# Designing a minibinder against cytochrome c

The target is a cytochrome c, one of a family of heme proteins that carry electrons.

Target sequence: MAGDGAAIARGAKLYAKHCAACHGARLEGQPNWKSPLPSGRLPAPPHDASGHTWHHPDGVLFRVTKEGAAAIVGGGYESDMPGFGEILGDEDIRAILAFIKSTWPERERAYQAEMSRREREKTQ

The binder is a helical miniprotein of 66 residues.

Starting sequence: QIPYTRKQVREFVEYYHNLGLAIYQVVSIGIIQGDLNLLKALRKEFPDYWDSTIEKNYQKFLEERR

Structure prediction before any mutation:
């Protein structure tokens, strides 16, 4: 998946359209992203190596993108990260994630790939 | 309330990590809930992840509780 150039190019376009306004055109996130806003909600984190996106396996990343953070966390958790499942198909979401991964240095990409391998083993 | 055991705080963090969250987001949850015992346990058990930003937010929480 991460090596599919066509998927990556498509993902880049979808990221620019749907994600970049919050997560940054360079995947840099919002200023002070670790600090709550006055509302108590957190700003959008980076998707580059400086954030934590590469810490999570594919299944987690997919579910959060499709369903939104509040729906996944539950318990009244508030988040400005919406679910995209109503406007993006599963392959669109996978393309966006492929693009994000393609921007990571090899160490981070390899770590995340291993986490995804472990997730697949647990869910089988 | 009741202090968290080491096992309880680690299971708590693992739960949220499996939902796509990182330590700083779990800290934010603890601050919103006013759960001082959780924050103390996170600070003790995850020092490598407890950066200066998290420490600043924690100290602000403590000051607001005085």

The site spans target loops, including W33, K34, L42 and Y77, and helical residues, including H52, H56, I72 and V73. All structures here are computed, and every verdict on binding comes from a prediction about the interface rather than a measurement. Each variant mutates the binder and is compared with the current lead, which is initially the starting design.

## Variant 1

Problem: What does I to Y at position 32, in helix 2, do?

Solution: The mutation is predicted to be neutral and is not kept. I32 rests against target G40, while tyrosine finds no lasting partner, suggesting that this contact contributes little.

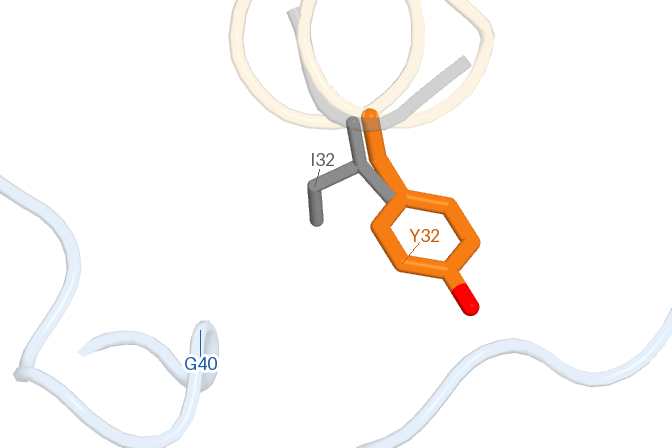
I to Y at position 32 near target G40, with the old side chain gray, the new one orange and the target blue. The close-ups each come from a single predicted structure, whose polar contacts are dashed; the text counts only contacts that most of the models share.

## Variant 2

Problem: What if I to F at position 29 accompanies I to Y at position 32?

Solution: Predicted affinity is about the same, so the current lead stays. F29 retains the contact with target Y77 and adds G76, while Y32 leaves G40 and only grazes G76 and E78. Binder L21 also reaches Y77, without evident net benefit.

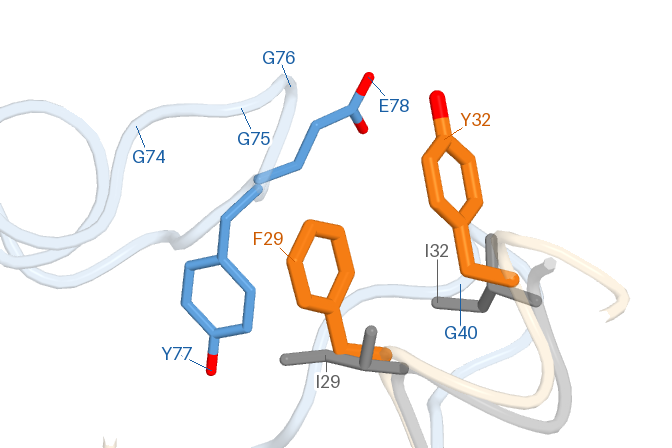
The mutations to F29 and Y32, with target G40, G76, Y77 and E78.

## Variant 3

Problem: How do G to E at position 20 and L to Y at position 21 fare?

Solution: The variant is predicted to bind far more weakly. In the current lead, these loop residues supply a backbone hydrogen bond to target H56 and a nonpolar contact with V73, respectively. Larger side chains may not fit, but the variant has no reliable placement to show this.

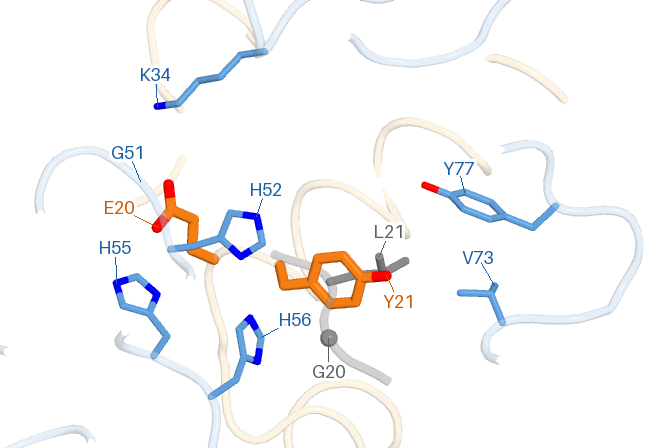
The mutations to E20 and Y21, overlaid on the earlier pose near target H52, H56 and V73.

## Variant 4

Problem: What follows from I to K at position 32?

Solution: Predicted affinity is higher, and this becomes the current lead. Lysine trades the contact with target G40 for a salt bridge to E78, and binder L21 gains contact with Y77. A long, positive side chain plausibly suits this acidic spot.

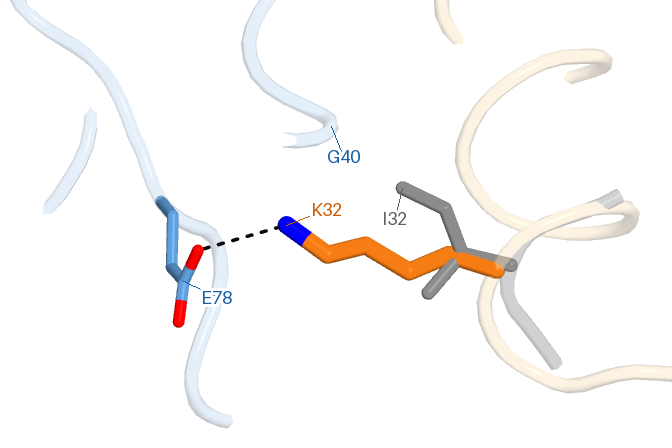
I to K at position 32, with target G40 and E78.

## Variant 5

Problem: Does N to Q at position 57, in helix 4, matter?

Solution: It is predicted to be neutral, and N57 stays. Either amide hydrogen bonds to the backbone of target K34. The salt bridge from binder K32 to E78 disappears without a clear penalty, a reason for caution about its importance.

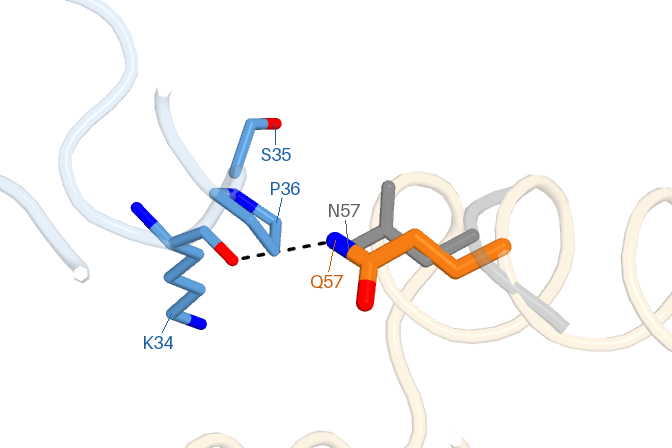
N to Q at position 57, with target K34, S35 and P36.

## Variant 6

Problem: What comes of L to R at position 19, G to F at position 20 and L to N at position 21?

Solution: Together they are predicted to be strongly deleterious. The original residues touch target I72, V73 and Y77 and hydrogen bond to H56. The modelled complex becomes uncertain, and the three effects cannot be separated.

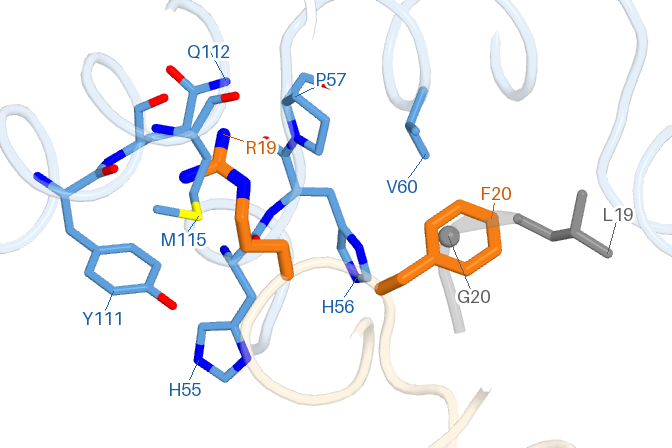
The mutations to R19 and F20, overlaid on the earlier pose near target H55, H56 and V60.

## Variant 7

Problem: How does the binder respond to Y to D at position 24?

Solution: Predicted affinity is far lower. From helix 2, Y24 nestles among target W33, K34, L42 and H52, whereas the variant cannot be placed confidently. A short, charged aspartate probably cannot replace the ring's broad surface.

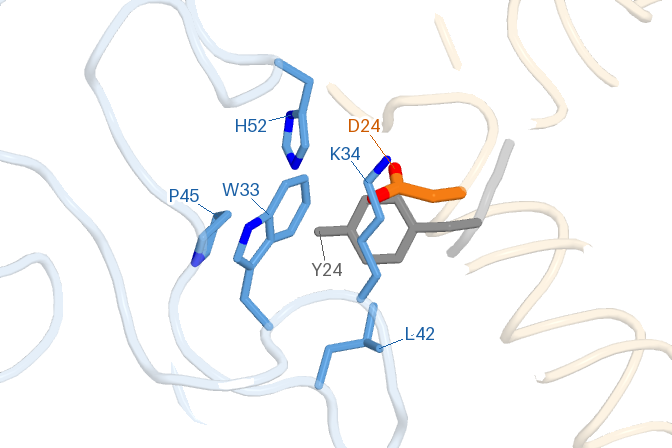
Y to D at position 24, with target W33, K34, L42 and H52.

## Variant 8

Problem: What does L to N at position 21 do alone?

Solution: The binder is predicted to bind much more weakly. L21 lies against target V73 and Y77, and with asparagine no dependable arrangement emerges. This nonpolar patch seems poorly suited to an amide.

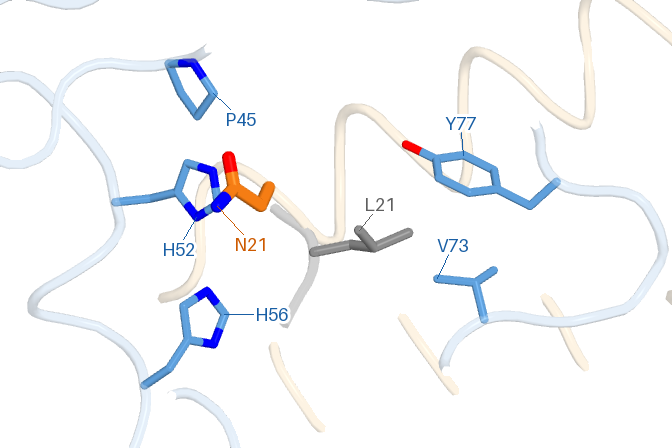
L to N at position 21, overlaid on the earlier pose near target V73 and Y77.

## Variant 9

Problem: What about N to Y at position 18 with N to M at position 57?

Solution: The pair is predicted to be highly deleterious. N18 only brushes target V60 and R63, while N57 hydrogen bonds to the K34 backbone. Added bulk or the lost amide could be responsible, but the structure is too uncertain to say.

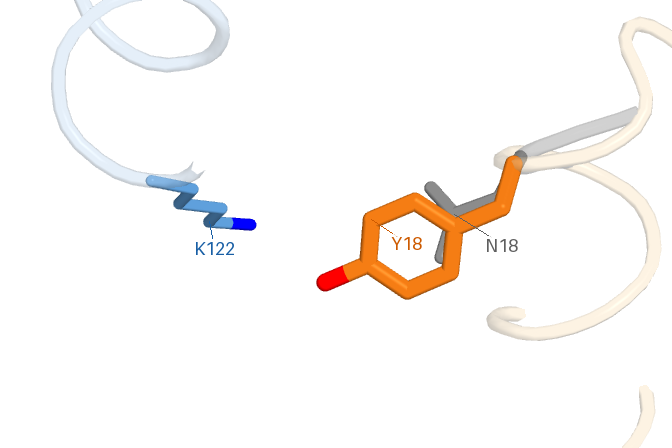
N to Y at position 18, overlaid on the earlier pose near target K122.

## Variant 10

Problem: What results from Y to N at position 15, G to Y at position 20 and D to N at position 51?

Solution: Predicted affinity is much lower, with no trustworthy binding geometry. Y15 has no regular partner, but G20 bonds to target H56 and D51 forms a salt bridge with K34. Crowding the loop and removing that charge are both possible causes.

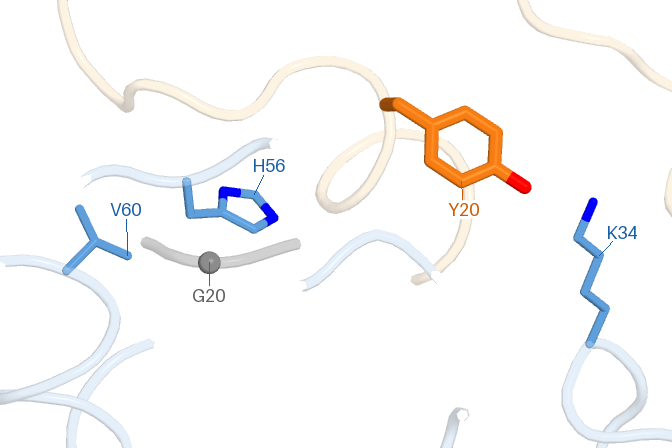
G to Y at position 20, overlaid on the earlier pose near target K34, H56 and V60.

## Variant 11

Problem: How does K to Q at position 32 compare?

Solution: This variant is predicted to bind more weakly, so K32 remains. Glutamine replaces the salt bridge with hydrogen bonds to the backbones of target G40 and E78, and touches Y77. Binder Y24 and N57 gain contacts, but Y16 loses target V73 and L21 loses Y77. The new bonds apparently do not repay the lost charge and packing.

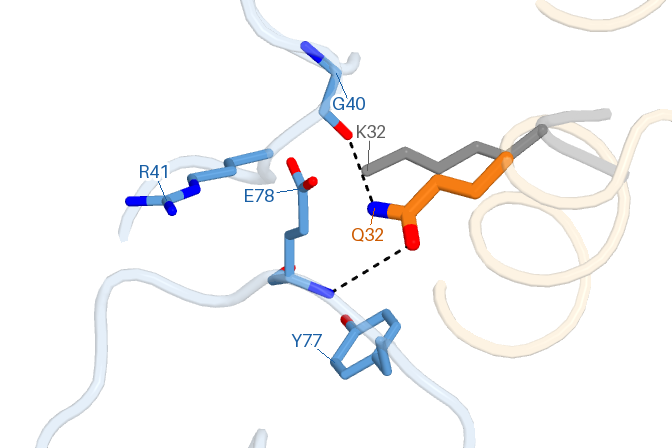
K to Q at position 32, with target G40, Y77 and E78.

## Variant 12

Problem: What is the effect of A to K at position 22, in the loop before helix 2?

Solution: It is predicted to be deleterious. Lysine keeps alanine's contact with target H52 and adds packing and a hydrogen bond with H55, while binder Y24 and N57 also gain contacts. However, binder H17 and G20 lose their backbone hydrogen bonds to H56, which may matter more.

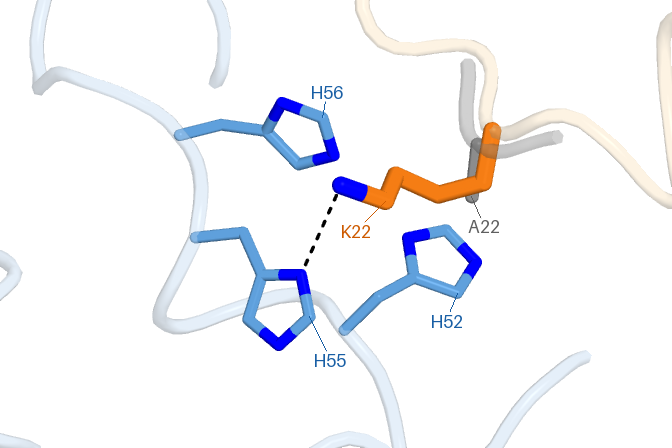
A to K at position 22, with target H52, H55 and H56.

## Variant 13

Problem: What happens with L to Q at position 21 and D to Q at position 51?

Solution: The design is predicted to bind far more weakly, and its placement is unclear. Neutral amides replace both the leucine against target V73 and Y77 and the charge paired with K34. Either loss could contribute.

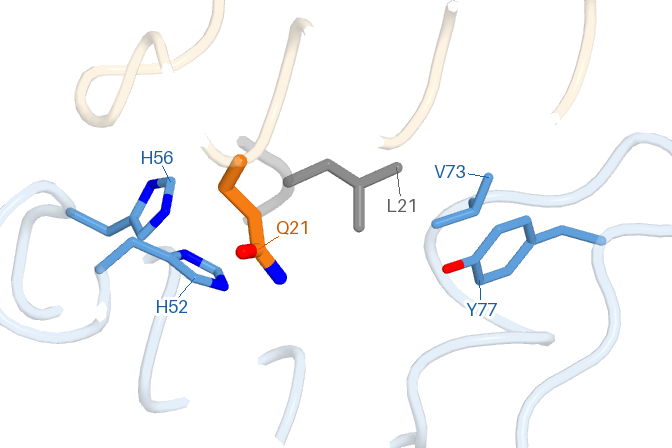
L to Q at position 21, overlaid on the earlier pose near target V73 and Y77.

## Variant 14

Problem: How does L to Y at position 21 combine with Q to E at position 25?

Solution: Predicted affinity is far lower, and no convincing complex forms in the model. In the current lead, L21 meets target V73 and Y77, and Q25 meets L42. Tyrosine may be too bulky here, though its effect is not isolated.

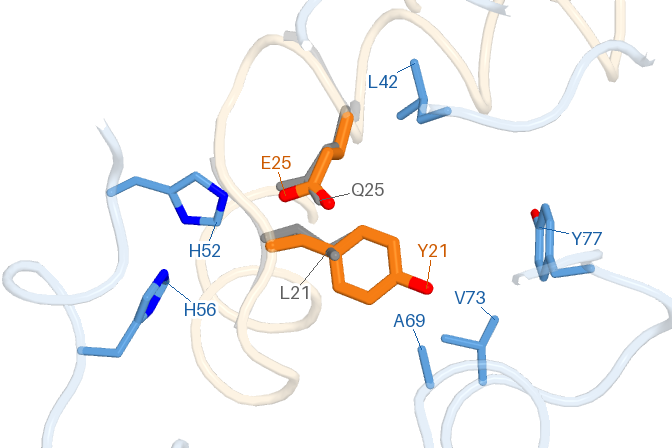
The mutations to Y21 and E25, with target L42, H52, V73 and Y77.

## Variant 15

Problem: What do S to H at position 28 and Q to R at position 33 do in helix 2?

Solution: The variant is predicted to bind more tightly, and both mutations enter the current lead. Where serine only skims target P36 and L42, histidine sits against both and hydrogen bonds to the G40 backbone. Position 33 has no stable contact before or after. The ring may explain the gain, though it is not tested alone. Meanwhile, binder L21 loses target Y77 and K32 loses its salt bridge.

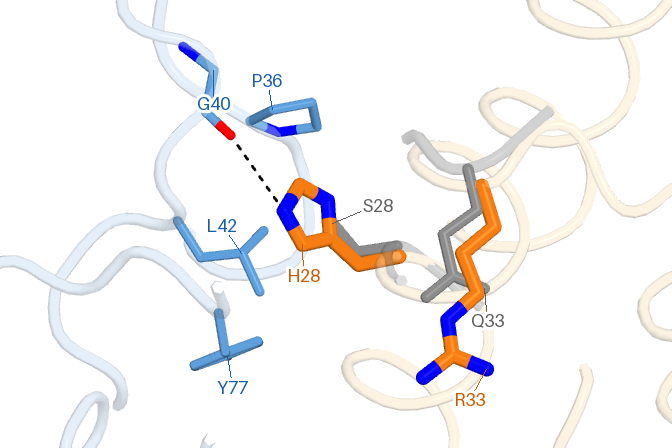
The mutations to H28 and R33, with target P36, G40 and L42.

## Variant 16

Problem: How do Y to R at position 16 and L to F at position 21 fare?

Solution: They are predicted to be severely deleterious. Both original residues lean on target V73, and the variant has no well-defined position on the target. Arginine's charge or phenylalanine's rigid ring may disturb that nonpolar fit.

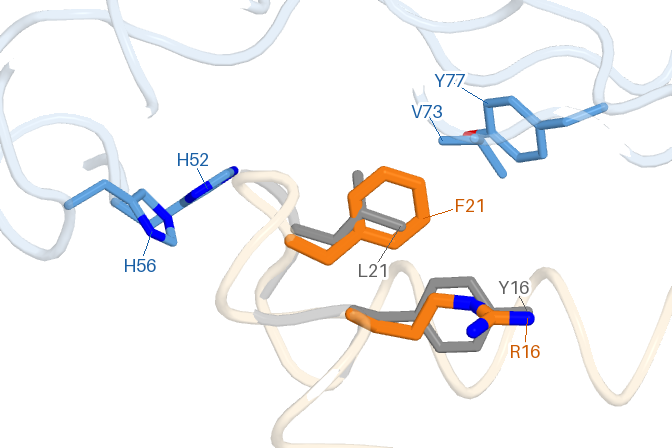
The mutations to R16 and F21, with target H52, H56, V73 and Y77.

## Variant 17

Problem: What follows from F to I at position 12, L to K at position 19 and Y to E at position 49?

Solution: The combination is predicted to be beneficial, and all three join the current lead. In helix 1, L19 touches target I72, while K19 touches both I72 and V73 and hydrogen bonds to the I72 backbone. Lysine's carbon stem and amino tip may both be useful here. Binder L21 regains target Y77, and K32 regains E78. Positions 12 and 49 make no persistent target contact, but indirect contributions remain possible.

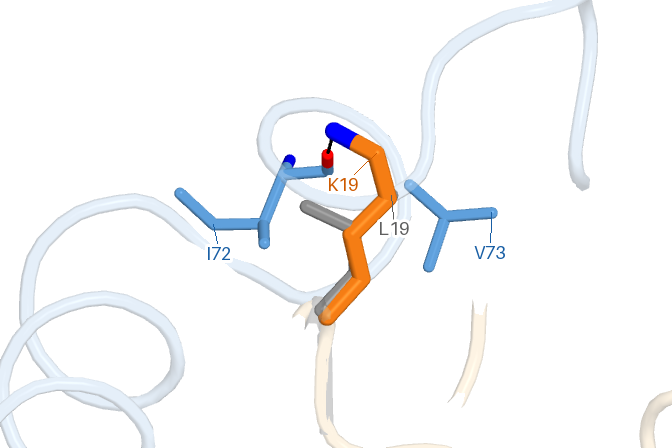
L to K at position 19, with target I72 and V73.

## Variant 18

Problem: What about H to K at position 17 with Q to E at position 25?

Solution: Predicted affinity is essentially unchanged, and neither is kept. K17 preserves the backbone bond to target H56 but loses histidine's packing there and its bond to the H55 backbone. E25, like glutamine, touches L42 and bonds to H52, while binder L21 loses Y77. This tolerance of E25 points toward Y21 as the trouble in variant 14.

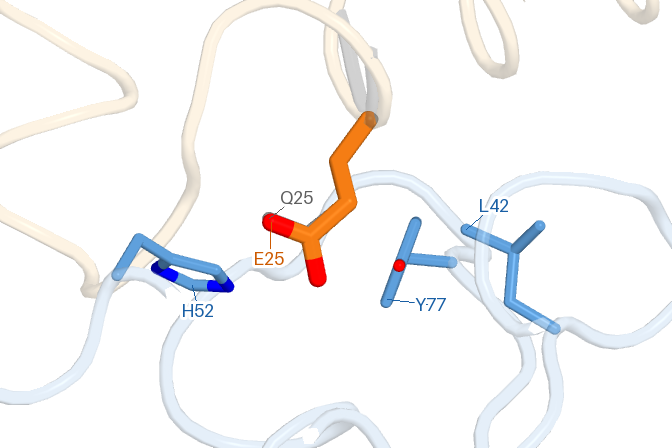
Q to E at position 25, with target L42, H52 and Y77.

## Variant 19

Problem: What does A to V at position 22 do?

Solution: It is predicted to be neutral, so A22 stays. Both side chains touch target H52, whose hydrogen bond switches from binder Q25 to Y24. There seems to be room for a modest nonpolar group.

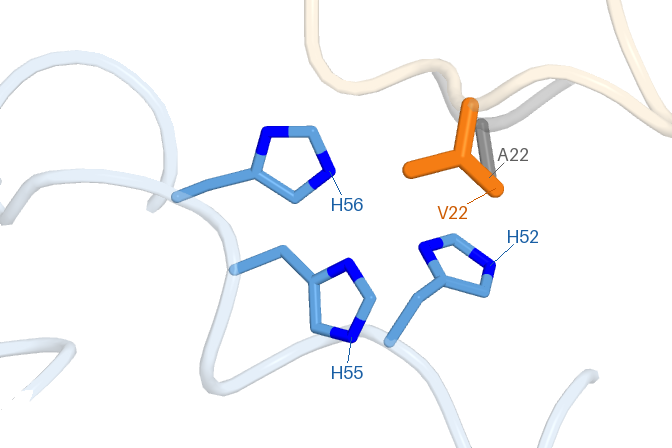
A to V at position 22, with target H52, H55 and H56.

## The best design

Variant 17 is the best overall and is predicted to bind far more tightly than the start. Its mutated residues are I12, K19, H28, K32, R33 and E49.

Final sequence: QIPYTRKQVREIVEYYHNKGLAIYQVVHIGIKRGDLNLLKALRKEFPDEWDSTIEKNYQKFLEERR

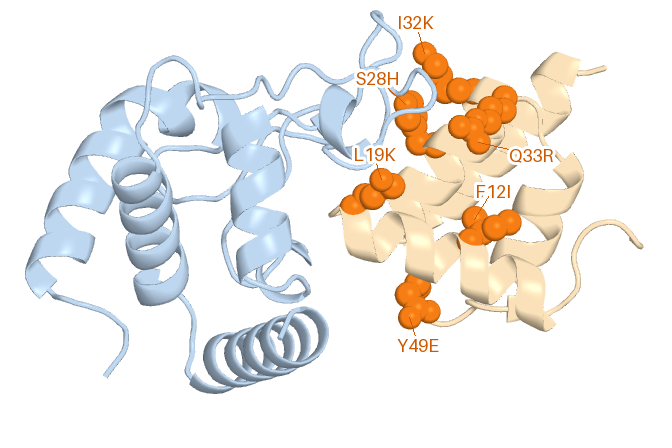
The final complex, with the target pale blue, the binder pale orange and side chains that differ from the start as orange spheres.

## What this target wants

The predictions favor a binder with aromatic Y24 among target W33, K34, L42 and H52, and aliphatic L21 against V73 and Y77. They favor a compact loop, with glycine at position 20 and alanine or valine at 22, preserving the backbone bonds to target H56.

Around this center, they favor lysine at position 32 near target E78 and, on evidence from combined mutations, H28 against P36 and L42 and K19 beside I72. The best design also holds target K34 with acidic D51 and an amide at position 57.

The predictions argue against aspartate at position 24, lysine at 22 and asparagine at 21. Other polar or aromatic replacements at 21, and larger residues at 20, also fare badly, though only combinations test them. Extra hydrogen bonds do not ensure higher predicted affinity when existing contacts are lost.